# Shaping a minibinder against serine-threonine kinase receptor-associated protein

Our target is serine-threonine kinase receptor-associated protein, a WD40-repeat protein.

Here is the target segment: MRPILLQGHERSITQIKYNREGDLLFSVAKDTVTNVWYSVNGERLGTYNGHTGAVWCVDCDWDTKNVLTGSADNSCRLWDCQTGKQLALLETNSAVRTCGFDYSGNIIMFSTDKQMGYQCFLNFFDLRDPQQIGTCT

And here is our 71-residue starting binder: SIDNPNVDPAKVRKFLEQLLKEAKDPKIRKKIRKALRGGPKDQIALLRELHADEEIDDNIESIIDSFMASV

The site on the target combines three strand residues, Trp56, Asn74 and Arg97, with loops carrying Arg11, Lys30, Ala54, Ala72, Gln115 and Met116. The binder meets it mainly through helix 4, while helix 1 leans on target Met116.

Nothing here is measured: both structures and outcomes are computed. We compare each step with the best design so far, the reference, and every edit is to the binder.

## 1. Asp65Glu

With Asp65Glu, the predicted association improves. Asp65, on helix 4, rests against target Gly53 and Ala72 and hydrogen-bonds to the backbone of target Ala54. Glutamate, one carbon longer, forms a salt bridge with target Arg11 and touches target Ala54 and Trp56.

That reach probably helps, although the pose also shifts: binder His51 engages target Arg11, while binder Asp58 leaves target Lys30 and Trp56. We carry Glu65 forward.

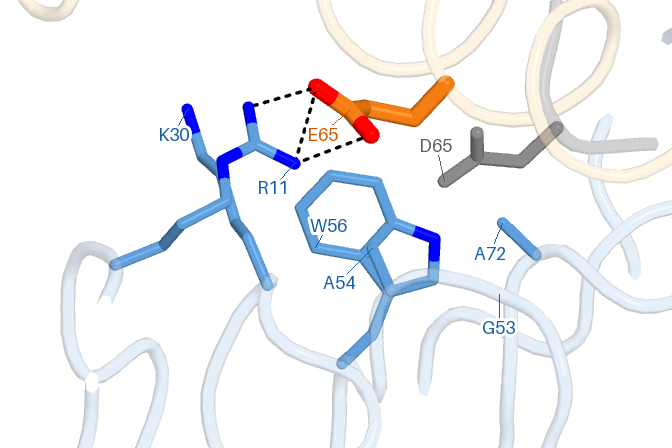
Asp65Glu, with the old side chain gray, the new one orange, and target residues including Arg11, Ala54 and Trp56 blue. In every panel, a dashed line is a polar contact in that particular model; the text goes by what most predictions agree on, which may be fewer bonds.

## 2. Glu65Leu

For Glu65Leu, the computed verdict is a severely impaired binder. The variant has no reliable placement on the target. Leucine cannot keep the salt bridge to target Arg11, which suggests that this spot needs a polar partner. Glu65 stays.

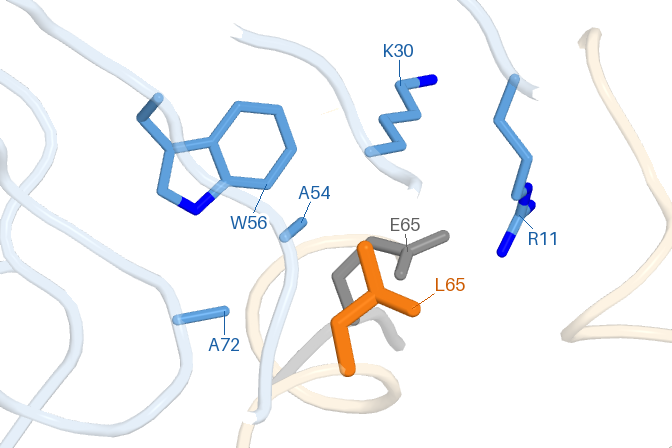
Glu65Leu beside target Arg11, Ala54 and Trp56.

## 3. Glu61Gln + Ala69Arg

Following Glu61Gln + Ala69Arg, the binder is predicted to bind far less tightly, and its pose is uncertain. In the reference, Glu61 pairs with target Lys30 and touches target Trp56, while Ala69 sits against target Ala72 and Asp73. Arginine may be too bulky there, but we cannot separate these two helix 4 edits. We keep neither.

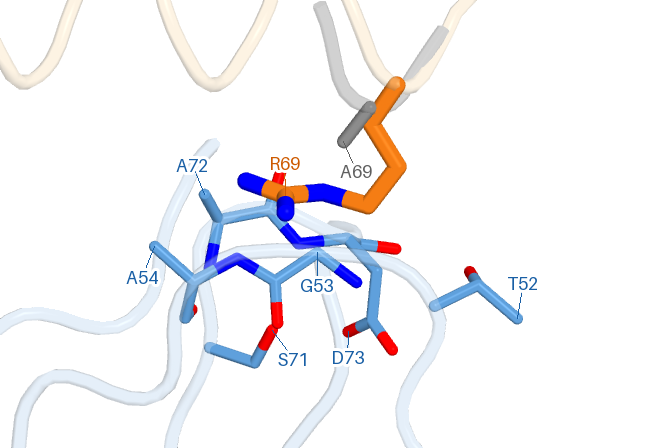
Ala69Arg, laid onto the earlier pose, near target Ala72 and Asp73.

## 4. Ser66Ala + Ala69Arg

For Ser66Ala + Ala69Arg, binding is expected to fall sharply. No convincing complex emerges. Alanine lacks the hydroxyl through which Ser66, on helix 4, hydrogen-bonds to target Gln115, and arginine again replaces a small residue beside target Ala72 and Asp73. Either could be responsible, and the reference stands.

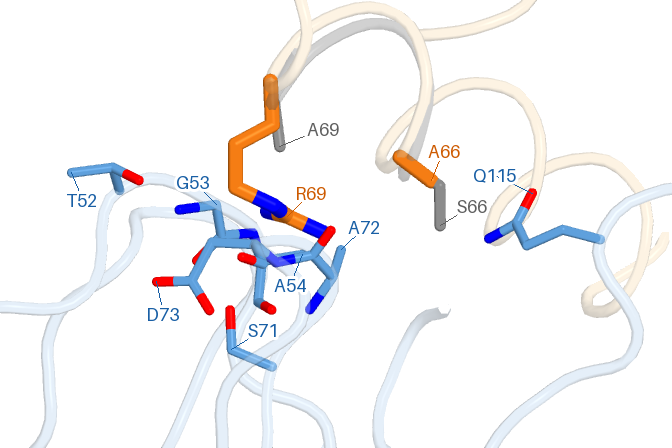
Ser66Ala + Ala69Arg, laid onto the earlier pose, with target Ala72, Asp73 and Gln115.

## 5. Glu65Tyr + Ser66Thr

Now we look at Glu65Tyr + Ser66Thr, and the predicted call is greatly reduced binding. Without a dependable pose, we can only reason from chemistry. Tyrosine removes the charge facing target Arg11. Threonine keeps a hydroxyl for target Gln115, but its extra methyl may not fit. Both edits are dropped.

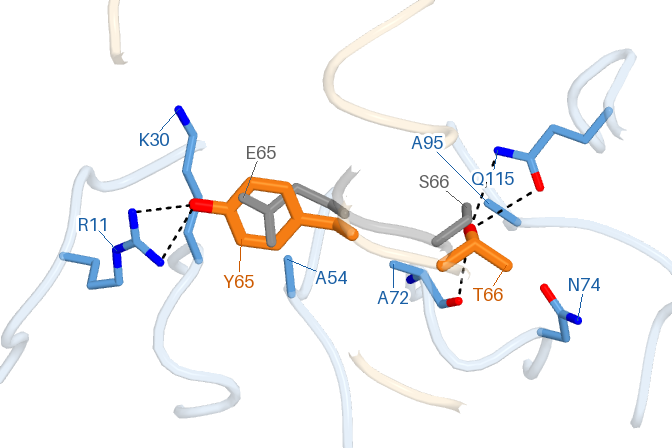
Glu65Tyr + Ser66Thr among target Arg11, Ala72, Asn74 and Gln115.

## 6. Leu19Ile + Glu61Gly

With Leu19Ile + Glu61Gly, the modelled association deteriorates. Position 19, on helix 1, has no lasting target contact in either form. Glycine at 61 gives up the contacts with target Lys30 and Trp56, although binder Ser62 now touches that tryptophan. Losing a side chain and loosening the helix are plausible costs, but Ile19 could also affect the fold. The reference stays.

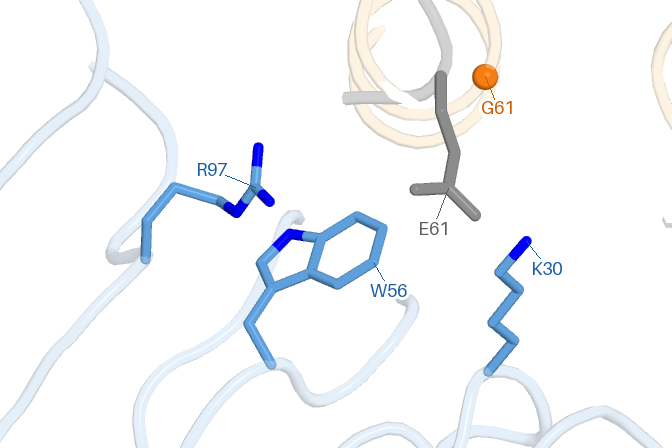
Glu61Gly with target Lys30, Trp56 and Arg97.

## 7. Glu54Lys + Ser66Thr

The predicted verdict on Glu54Lys + Ser66Thr is a much poorer binder. Glu54, in a binder loop, hydrogen-bonds to target Ser12 and pairs with target Lys30, so reversing its charge could bring repulsion. Threonine might also disturb the bond to target Gln115. There is no trustworthy pose to decide between them, and we retain neither.

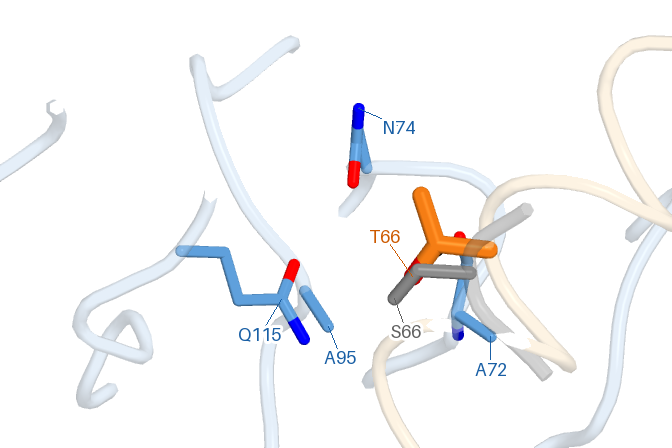
Ser66Thr near target Ala72, Asn74, Ala95 and Gln115.

## 8. Glu65Ile + Ala69Tyr

After Glu65Ile + Ala69Tyr, the binder is expected to hold the target far more weakly, and it cannot be placed with confidence. Isoleucine offers target Arg11 no charge, and tyrosine puts a large ring where a methyl meets target Ala72 and Asp73. Lost pairing, crowding or both may explain this. We stay with the reference.

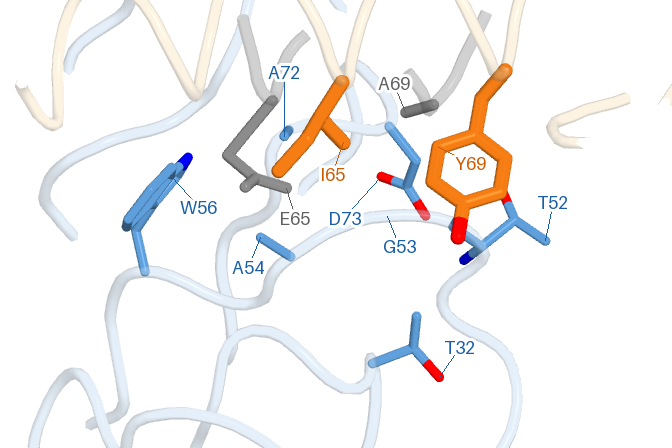
Glu65Ile + Ala69Tyr beside target Ala54, Trp56, Ala72 and Asp73.

## 9. Phe15Leu + Glu61Leu

For Phe15Leu + Glu61Leu, binding is expected to rise substantially. On helix 1, Phe15 has no persistent contact in the reference, whereas Leu15 lies against target Met116. Leu61 gives up the salt bridge and the contact with target Trp56, but still rests on target Lys30, whose hydrocarbon stem can suit a nonpolar neighbour.

The pose shifts too. Binder His51 releases target Arg11, binder Lys14 reaches target Met116, and binder Asp58 regains target Lys30 and Trp56. The gain may reflect this whole rearrangement, so neither edit gets sole credit. Both enter the reference.

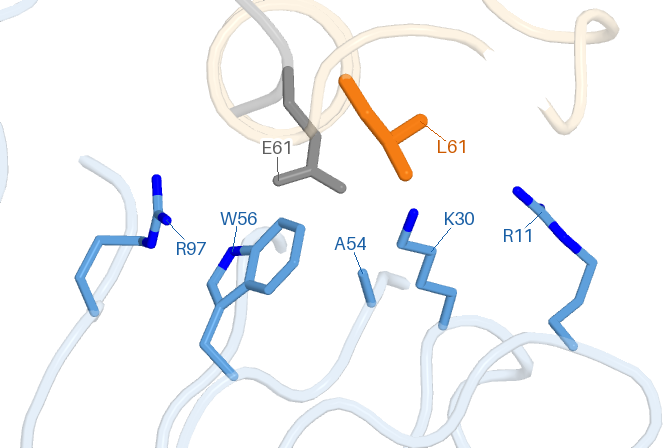
Glu61Leu with target Arg11, Lys30 and Trp56.

## 10. Gln18Glu

Turning to Gln18Glu, the predicted call is essentially unchanged binding. Gln18, on helix 1, touches target Gln115 and hydrogen-bonds to the backbone of target Met116. Glutamate only grazes that methionine, so those contacts appear dispensable here. The reference keeps Gln18.

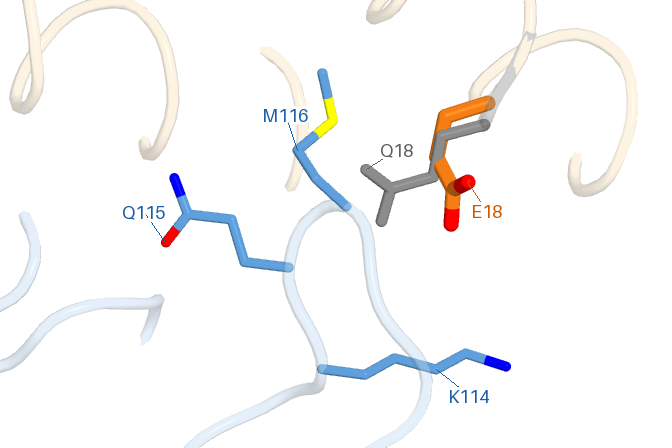
Gln18Glu beside target Lys114, Gln115 and Met116.

## 11. Asp58Asn + Asn59Leu

With Asp58Asn + Asn59Leu, the computed association weakens. On helix 4, Asn58 still touches target Trp56, but the salt bridge to target Lys30 becomes a hydrogen bond. Leu59 loses the hydrogen bond to target Arg97, and binder Lys14 leaves target Met116. The missing charge is a plausible cause, though this pair does not isolate it. Neither edit is kept.

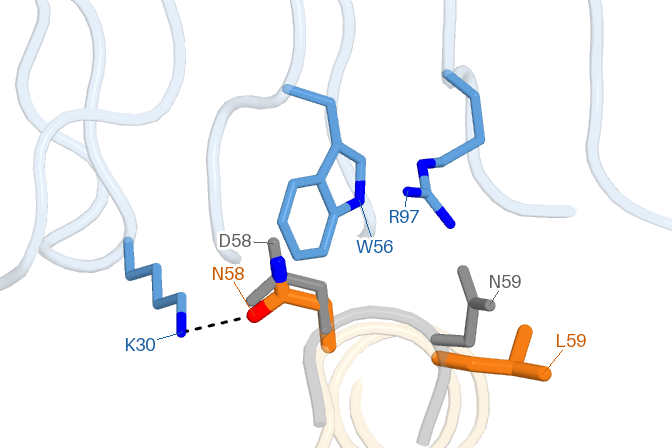
Asp58Asn + Asn59Leu with target Lys30, Trp56 and Arg97.

## 12. Gln18Glu + Ser62Asp

For Gln18Glu + Ser62Asp, the modelled verdict is a heavily impaired binder with no credible pose. Since Gln18Glu alone changes little, suspicion falls on position 62 in helix 4. Serine there both touches and hydrogen-bonds to target Trp56, and a larger, charged group may be hard to bury against that ring. We discard the pair.

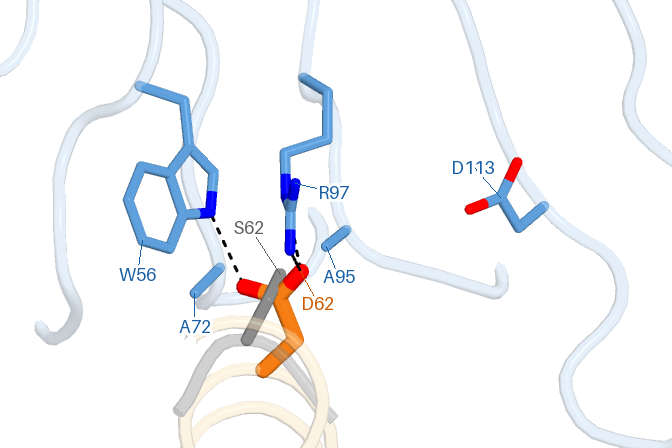
Ser62Asp among target Trp56, Arg97 and Asp113.

## 13. Glu54Gln + Ser62Thr

Following Glu54Gln + Ser62Thr, the binder is predicted to bind less tightly. Position 54 only brushes target Arg11, before and after. Thr62 preserves serine's interactions with target Trp56 and adds contact with target Ala72 and Arg97. The contacts do not readily explain the decline, though the methyl may be a tight fit. The reference is unchanged.

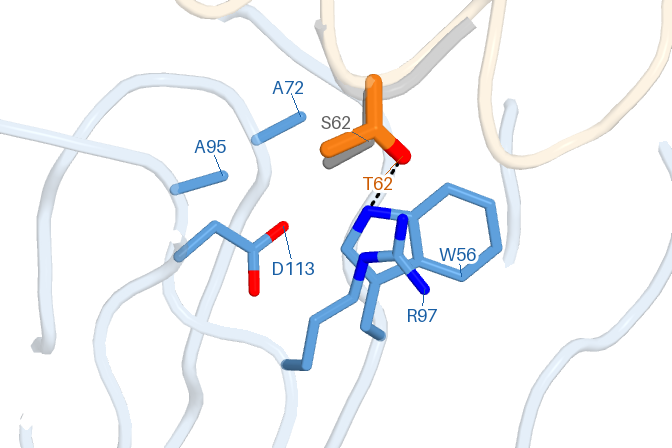
Ser62Thr beside target Trp56, Ala72 and Arg97.

## 14. Glu54Gln + Ser62Val

For Glu54Gln + Ser62Val, binding is expected to fall. Gln54 again just skims target Arg11. Val62 touches target Trp56 and Arg97 but lacks serine's hydrogen bond, while binder Glu65 and Ala69 gain contacts with target Ala72 and Asn74, respectively. Valine and threonine share a branched shape that may fit poorly, although both variants also carry Gln54. We keep Glu54 and Ser62.

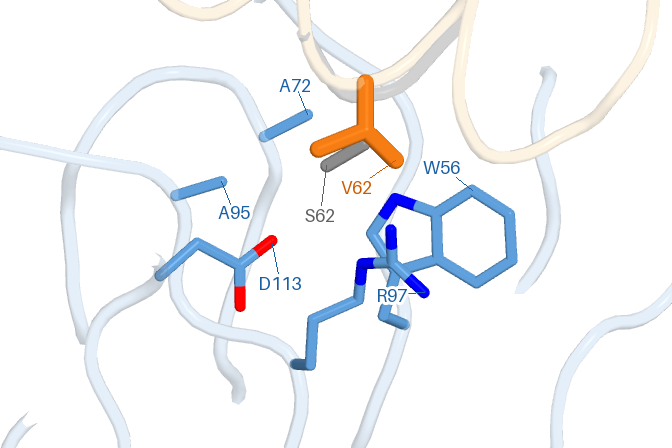
Ser62Val near target Trp56, Ala72 and Arg97.

## 15. Gln18Phe + Glu54Met

Next is Gln18Phe + Glu54Met, and the predicted call is a large loss of binding. Phenylalanine cannot reproduce glutamine's hydrogen bond to the backbone of target Met116 and might crowd that loop. Methionine removes a charge near target Arg11. With the pose unresolved, the cause stays open, and neither edit goes forward.

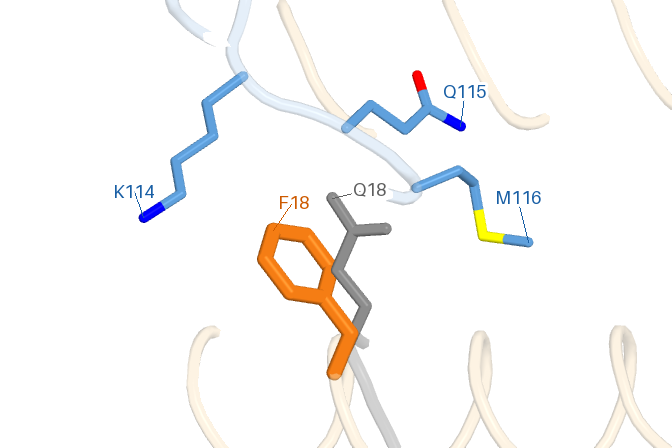
Gln18Phe, laid onto the earlier pose, with target Lys114, Gln115 and Met116.

## 16. Gln18Glu + Ile63Ala

With Gln18Glu + Ile63Ala, the predicted association strengthens. Glu18 keeps a hydrogen bond to the backbone of target Met116 and now leans on that residue instead of target Gln115. On helix 4, Ala63 sheds isoleucine's packing against target Gln115 but preserves its own backbone hydrogen bond to it.

Because Gln18Glu alone is about neutral, the gain probably comes from Ala63 or the combination, perhaps by giving the target loop room to settle. This becomes the reference.

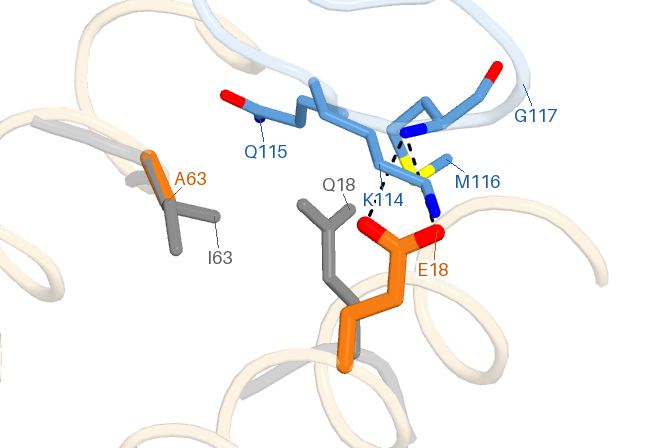
Gln18Glu + Ile63Ala beside target Gln115, Met116 and Gly117.

## 17. Asp58Leu

The computed verdict on Asp58Leu is a far weaker binder. Leucine touches both target Lys30 and Trp56, but aspartate's salt bridge to the lysine is gone. This single edit is our clearest sign that packing cannot replace the charge at 58. Asp58 stays.

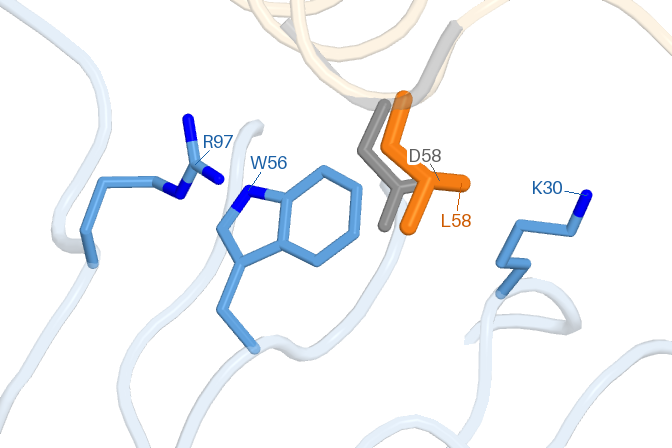
Asp58Leu with target Lys30, Trp56 and Arg97.

## 18. Ala63Leu + Phe67Ser

After Ala63Leu + Phe67Ser, the binder is expected to bind much less tightly. Leu63 touches target Gln115 but loses the backbone hydrogen bond, and Ser67, also on helix 4, scarcely reaches target Met116, where phenylalanine packs in the reference.

Binder Leu15 loses its contact with that methionine, and binder Glu18 its hydrogen bond. The grip on this loop seems to loosen, despite a new bond from binder Ser66 to target Gln115. We keep neither edit.

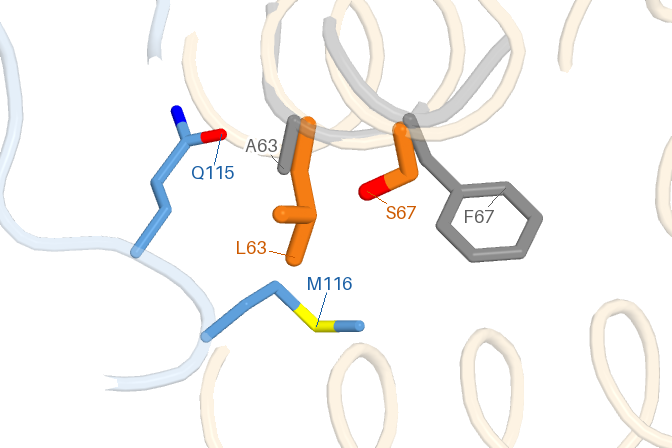
Ala63Leu + Phe67Ser beside target Gln115 and Met116.

## 19. Asn59Trp

For Asn59Trp, binding is expected to hold about level. Asparagine hydrogen-bonds to target Arg97, while tryptophan makes only glancing contact with it. That bond therefore seems to contribute little, and the reference retains Asn59.

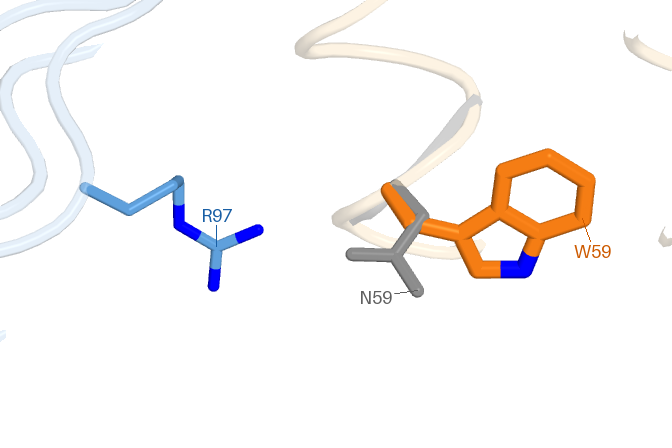
Asn59Trp near target Arg97.

## What this target wants

The best design overall carries Phe15Leu + Gln18Glu + Glu61Leu + Ile63Ala + Asp65Glu. Its interface is confidently modelled, and it is predicted to bind far better than the start.

Here is its sequence: SIDNPNVDPAKVRKLLEELLKEAKDPKIRKKIRKALRGGPKDQIALLRELHADEEIDDNILSAIESFMASV

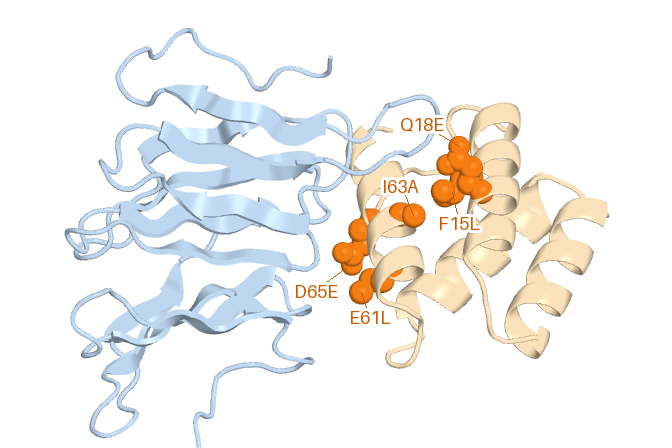
The whole final complex, with the target pale blue, the binder pale orange, and side chains that differ from the start as orange spheres.

The predictions favor an interface carried by helix 4. Facing target Lys30, they prefer a negative charge at binder position 58, with leucine beside it at 61. They favor a small serine at 62 against target Trp56, and glutamate at 65, which in the final pose bonds to the backbone of target Ala54 rather than pairing with target Arg11. Binder Ser66 hydrogen-bonds with target Ala72, Asn74 and Ala95, and binder Ala69 fits against target Asp73.

Around target Met116, the favored arrangement is a nonpolar cradle of binder Leu15 and Phe67, joined by binder Lys11, Lys14 and Glu18, with a small alanine at 63 beside target Gln115.

The clearest things to avoid are hydrophobic replacements for the acids at 58 and 65. With less certainty, because those edits come in pairs, the predictions also disfavor glycine at 61, charge or branching at 62, replacing Ser66, shrinking Phe67, and bulk at 63 or 69.